The starting design is a 94-residue minibinder that lays its first and third helices against a mostly helical, largely nonpolar face of a cyclic nucleotide-binding domain-containing protein from Cyanophyceae. All structures and binding outcomes here are computed predictions rather than measurements.

Target: MNINTSLELNTIAALAGKRDHLCVNQGDVIFQHGELGDKLYAIVSGEVQLNWGDHGVEIIGAGSSFGVGALVDPEHRRFGTAVALCNSELLEMNREEFLFAMQELPMFSLEMMDDLEQRLQRLKEQIAHR

Starting design: DDKLKYFIKAYEELAEELEPIIERFLKDIADYFSARRSGEGGGDDNSPYDIFFSNMSDDELESLASKAIKIYKGFKETIEDLWEEIEEEEEKKN

The binder's first helix runs from target Trp52 and Phe79 to Pro106. Its third follows the target helix bearing Met113, Leu120 and Lys124, and its second touches Pro106 and Met107. Each step modifies the parent sequence, meaning the best design so far.

Is binding lost with D2N?

Prediction: No, it improves greatly, and D2N enters the parent sequence. This substitution removes a negative charge from the binder's opening loop. Neither side chain touches the target steadily, and small shifts elsewhere do not explain the gain.

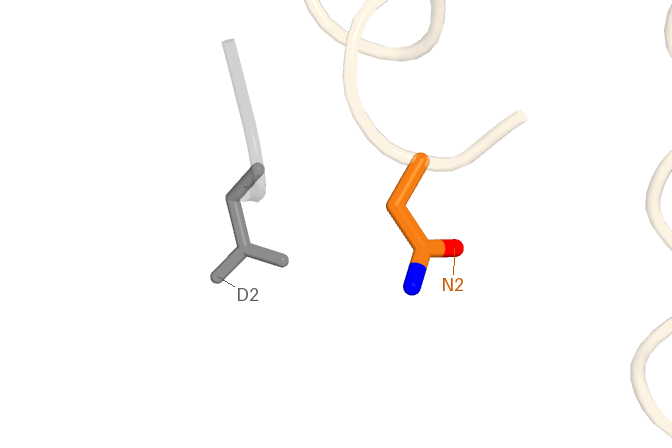
D2N, with the old binder laid onto the new pose, the old side chain gray and the new orange; target residues, blue in these close-ups, are too distant to appear. Here and below, any dashes link polar atoms that lie close in one sampled model; some don't hold up in repeat predictions, and the text doesn't count them.

Is binding worse or better with Y6R, F25N and E85N?

Prediction: Much worse, and the model cannot place the binder reliably. In the parent, first-helix Tyr6 rests on target Phe79, Phe25 covers target Pro106, Met107 and Leu110, and third-helix Glu85 pairs with target Lys124. Making two aromatic contacts polar may be costly, but no substitution is isolated.

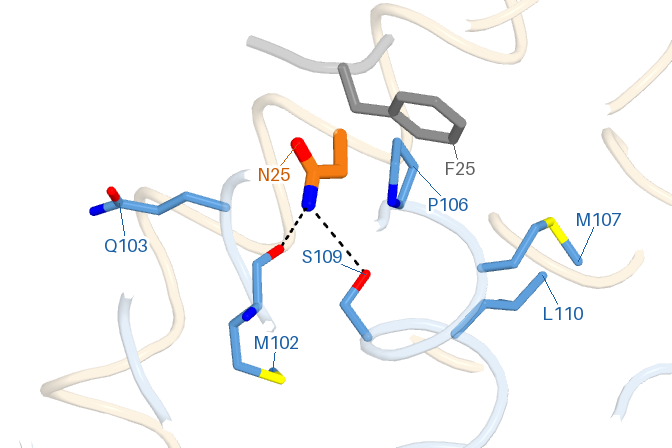
F25N beside target Pro106, Met107 and Leu110.

Is K67R likely to strengthen binding?

Prediction: No, it is probably neutral, so the parent stays. Third-helix Lys67 lies against target Leu7 and hydrogen-bonds to its backbone, whereas arginine only grazes it. That contact seems dispensable.

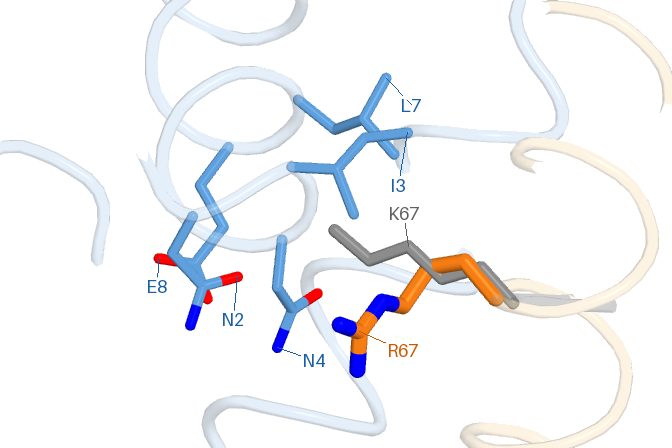
K67R near target Asn4, Leu7 and Glu8.

Does F7Y cost us anything in binding?

Prediction: Yes, a great deal. First-helix Phe7 nestles among target Trp52, His55, Phe79 and Leu123. Tyrosine gives up His55 and Phe79, reaches Leu120 and hydrogen-bonds to target Glu58. Accommodating a hydroxyl in this largely nonpolar site may cost more than the bond repays.

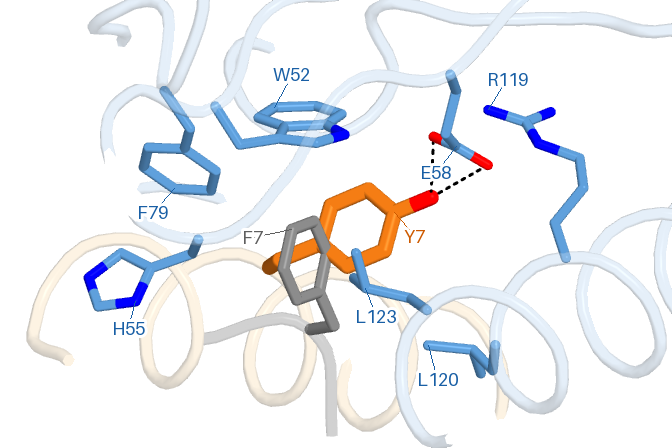
F7Y among target Trp52, His55, Glu58, Phe79 and Leu123.

Is binding lost with F7L and E17W?

Prediction: No, it is preserved, and the parent stays. Binder Leu7 keeps only target Trp52. Further along the first helix, Trp17 trades a salt bridge with target Arg95 for packing against Val72, Arg95, Phe98 and Leu99. Either leucine suffices or the tryptophan compensates.

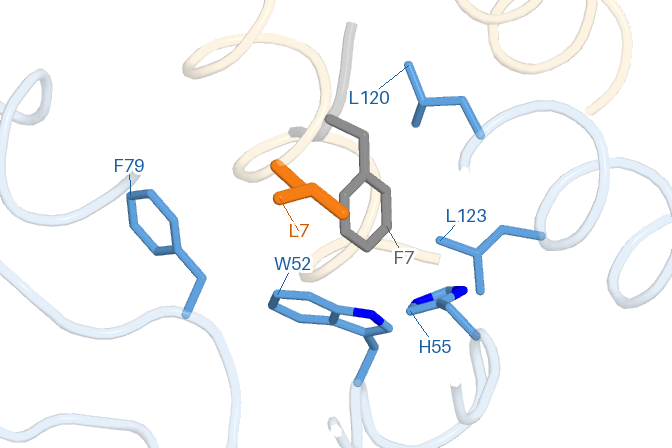
F7L near target Trp52, His55 and Phe79.

Is binding worse or better with K3Q and F7Y?

Prediction: Worse. First-helix Gln3 leaves lysine's partners, target His55 and Ile127, for His33 and the Phe79 backbone. Binder Tyr7 again bonds to target Glu58. The decline is smaller than with F7Y alone, suggesting that glutamine helps here.

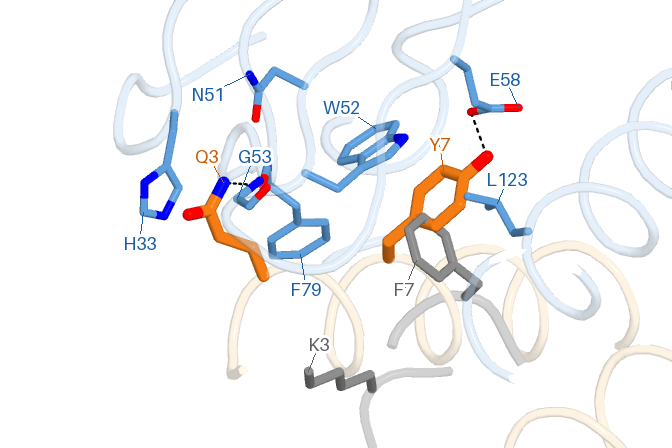
F7Y and K3Q near target His33, Trp52, Glu58 and Phe79.

Are L64A and F75W likely to strengthen binding?

Prediction: No, they probably weaken it greatly. On the third helix, Ala64 hardly reaches target Met107, which leucine contacts, while Trp75 keeps target Met113 but loses phenylalanine's contact with Glu117. Lost packing, excess bulk or both could be responsible.

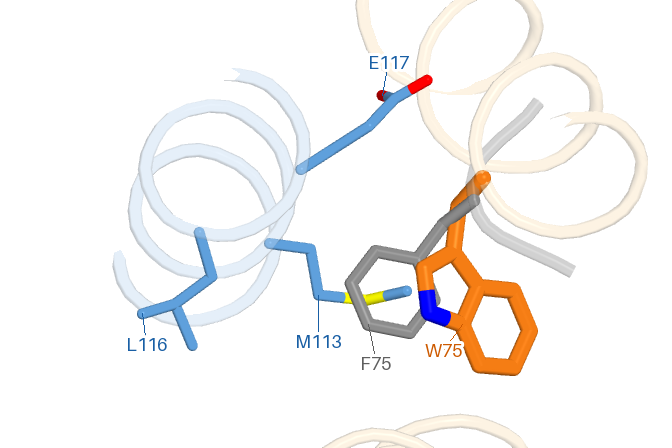
F75W beside target Met113, Leu116 and Glu117.

Does E13R cost us anything in binding?

Prediction: Yes, binding declines. This first-helix arginine keeps glutamate's contact with target Val72, adds Pro74 and forms a salt bridge with Asp73. These gains do not explain the result, though binder Lys3 also loses its hydrogen bond to target His55 and its contact with Ile127.

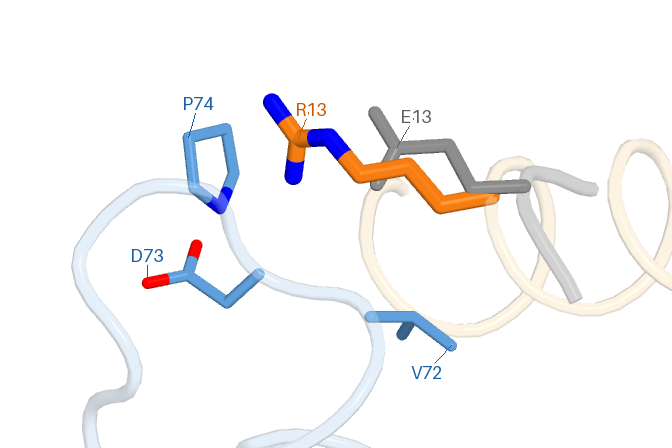
E13R beside target Val72, Asp73 and Pro74.

Is binding lost with K3Q, I71S and T78A?

Prediction: No, it improves, and all three enter the parent sequence. Binder Gln3 meets target His33, Trp52 and the Phe79 backbone, removing a positive charge that lay near target Arg130. On the third helix, Ser71 gives up target Leu110 but hydrogen-bonds to Asp114, while Ala78 loses threonine's bond to target Glu117 and adds packing on Leu120.

The pose shifts, and binder Lys67 now pairs with target Asp114. Less repulsion and a closer fit of small side chains are plausible reasons, but the credit is shared.

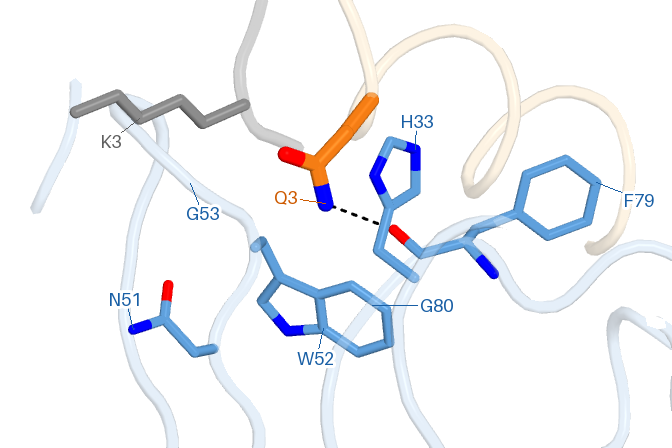
K3Q near target His33, Trp52 and Phe79, with the old binder laid onto the new pose.

Is binding worse or better with F52L?

Prediction: Neither, so the parent stays. Second-helix Phe52 lies on target Pro106 and Met107, while leucine only brushes Met107. The full ring appears unnecessary.

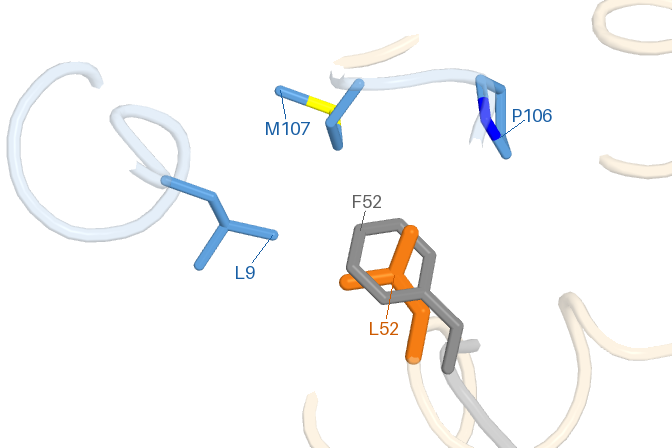
F52L near target Pro106 and Met107.

Is S63A likely to strengthen binding?

Prediction: No, it is probably neutral and is left behind. Third-helix Ser63 has no lasting partner and alanine scarcely reaches target Leu7, so little is at stake.

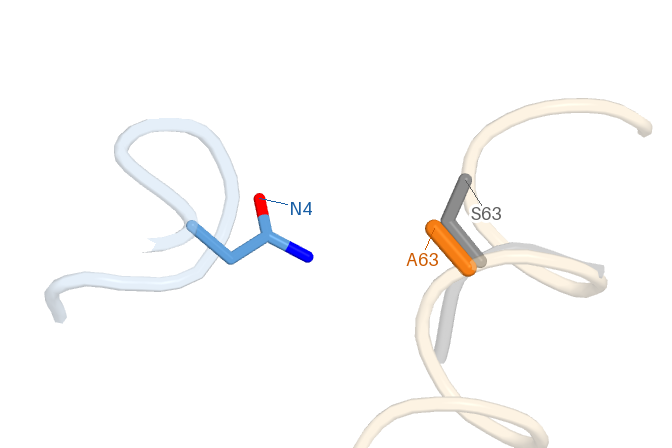
S63A near target Asn4.

Do L4M and Y72K cost us anything in binding?

Prediction: No, binding holds, and the parent stays. First-helix Met4 retains target His55 but loses Ile127. Third-helix Lys72 rests on target Met113 as tyrosine does, perhaps because its hydrocarbon stem can stand in for the ring.

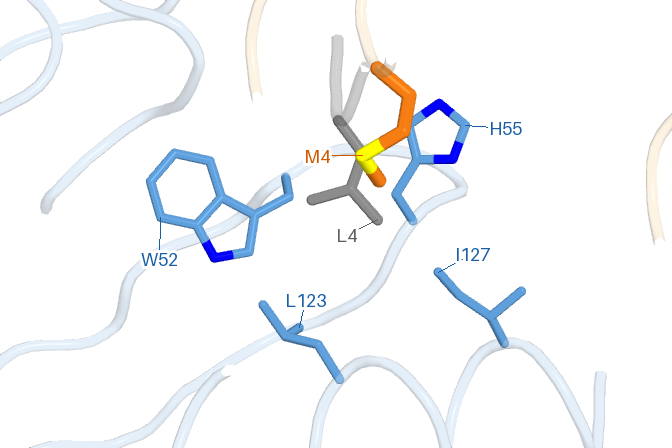
L4M near target Trp52, His55 and Ile127.

Is binding lost with Y11L and E85L?

Prediction: No, it improves, and both enter the parent sequence. First-helix Leu11 keeps tyrosine's partners, target Leu116 and Leu120. Third-helix Leu85 keeps glutamate's, target Lys124, Ile127 and Ala128. Both remove polar groups from largely hydrocarbon surroundings, which may make burial easier, though neither is tested alone. Binder Asp1 also gains contacts with target Gly53 and Asp54.

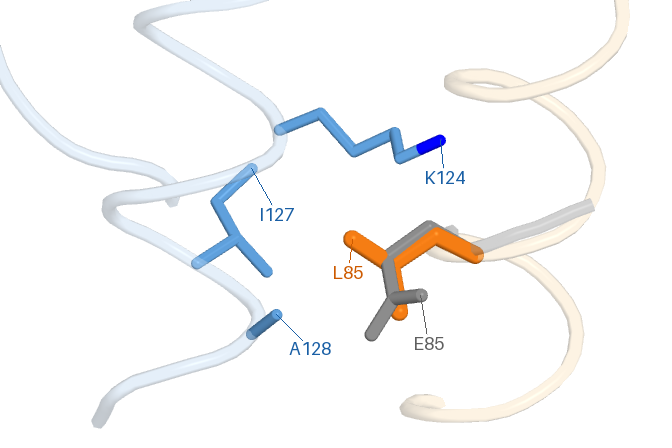
E85L against target Lys124, Ile127 and Ala128.

Is binding worse or better with Y72F?

Prediction: Neither, so the parent stays. Both rings at this third-helix position lie on target Met113, suggesting that the hydroxyl contributes little.

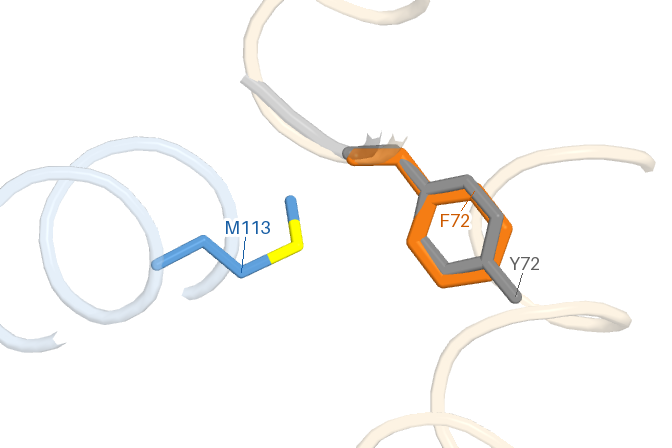
Y72F beside target Met113.

Are E13R, P48I and Y49K likely to strengthen binding?

Prediction: No, they are probably neutral and are left behind. Binder Arg13 again pairs with target Asp73. Loop residue Ile48 reaches target Pro106, which proline does not, while second-helix Lys49 loses that contact but keeps tyrosine's bond to the target Gln103 backbone. These changes may offset each other.

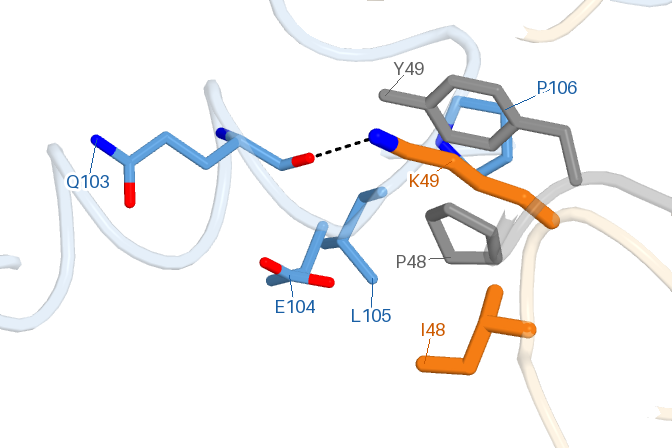
Y49K and P48I near target Gln103, Glu104 and Pro106.

Do E13R and S63A cost us anything in binding?

Prediction: No, binding holds, and the parent stays. Binder Glu13 only skims target Val72, and arginine touches Pro74 instead, with no salt bridge. Ala63, like serine, has no steady partner. Both seem peripheral in this parent.

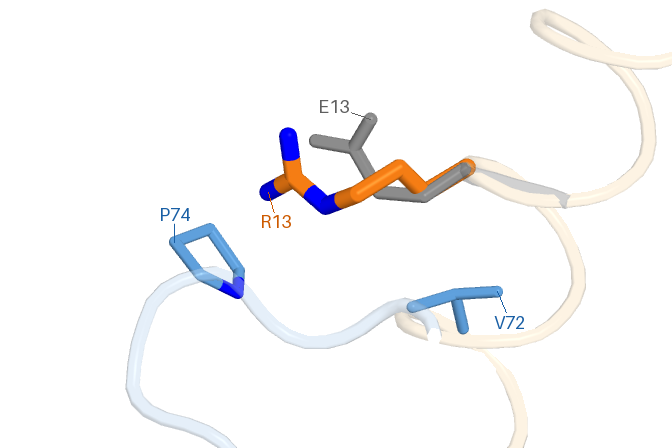
E13R near target Val72 and Pro74.

The best design carries D2N, K3Q, Y11L, I71S, T78A and E85L. It is predicted to bind far better than the start, with a confidently modelled interface.

Final design: DNQLKYFIKALEELAEELEPIIERFLKDIADYFSARRSGEGGGDDNSPYDIFFSNMSDDELESLASKAIKSYKGFKEAIEDLWELIEEEEEKKN

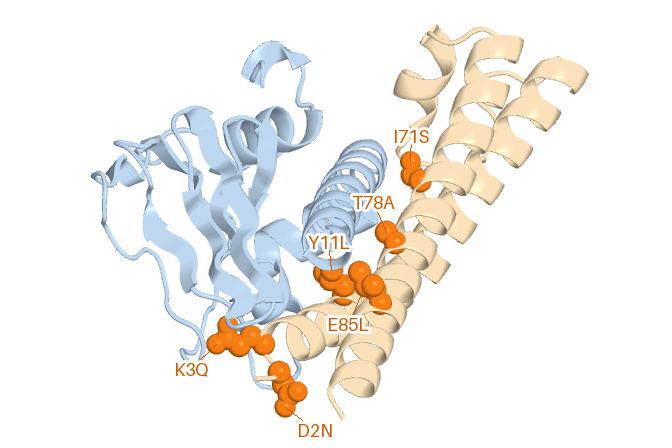
The final complex, target pale blue and binder pale orange, with side chains that differ from the start as orange spheres.

For this target, the predictions favor a long nonpolar surface with polar edges. On the binder's first helix, that means Phe7 against target Trp52 and Phe79, and aliphatic side chains at 11, 14, 18 and 21 against target Leu116, Leu120, Phe98 and Met102. On the third, Phe75, Leu82 and Leu85 cover the target from Met113 to Ala128, alongside small residues at 71 and 78. At the edges, binder Lys67 and Ser71 meet target Asp114, and neutral amides are favored at 2 and 3. Binder positions 52, 63 and 72 tolerate the changes tried.

The predictions disfavor tyrosine at binder position 7 and show no benefit from arginine at 13, even with a salt bridge. They also warn against making Tyr6 and Phe25 polar while changing Glu85 to asparagine, and against shrinking Leu64 while enlarging Phe75, although those substitutions are assessed only in combination.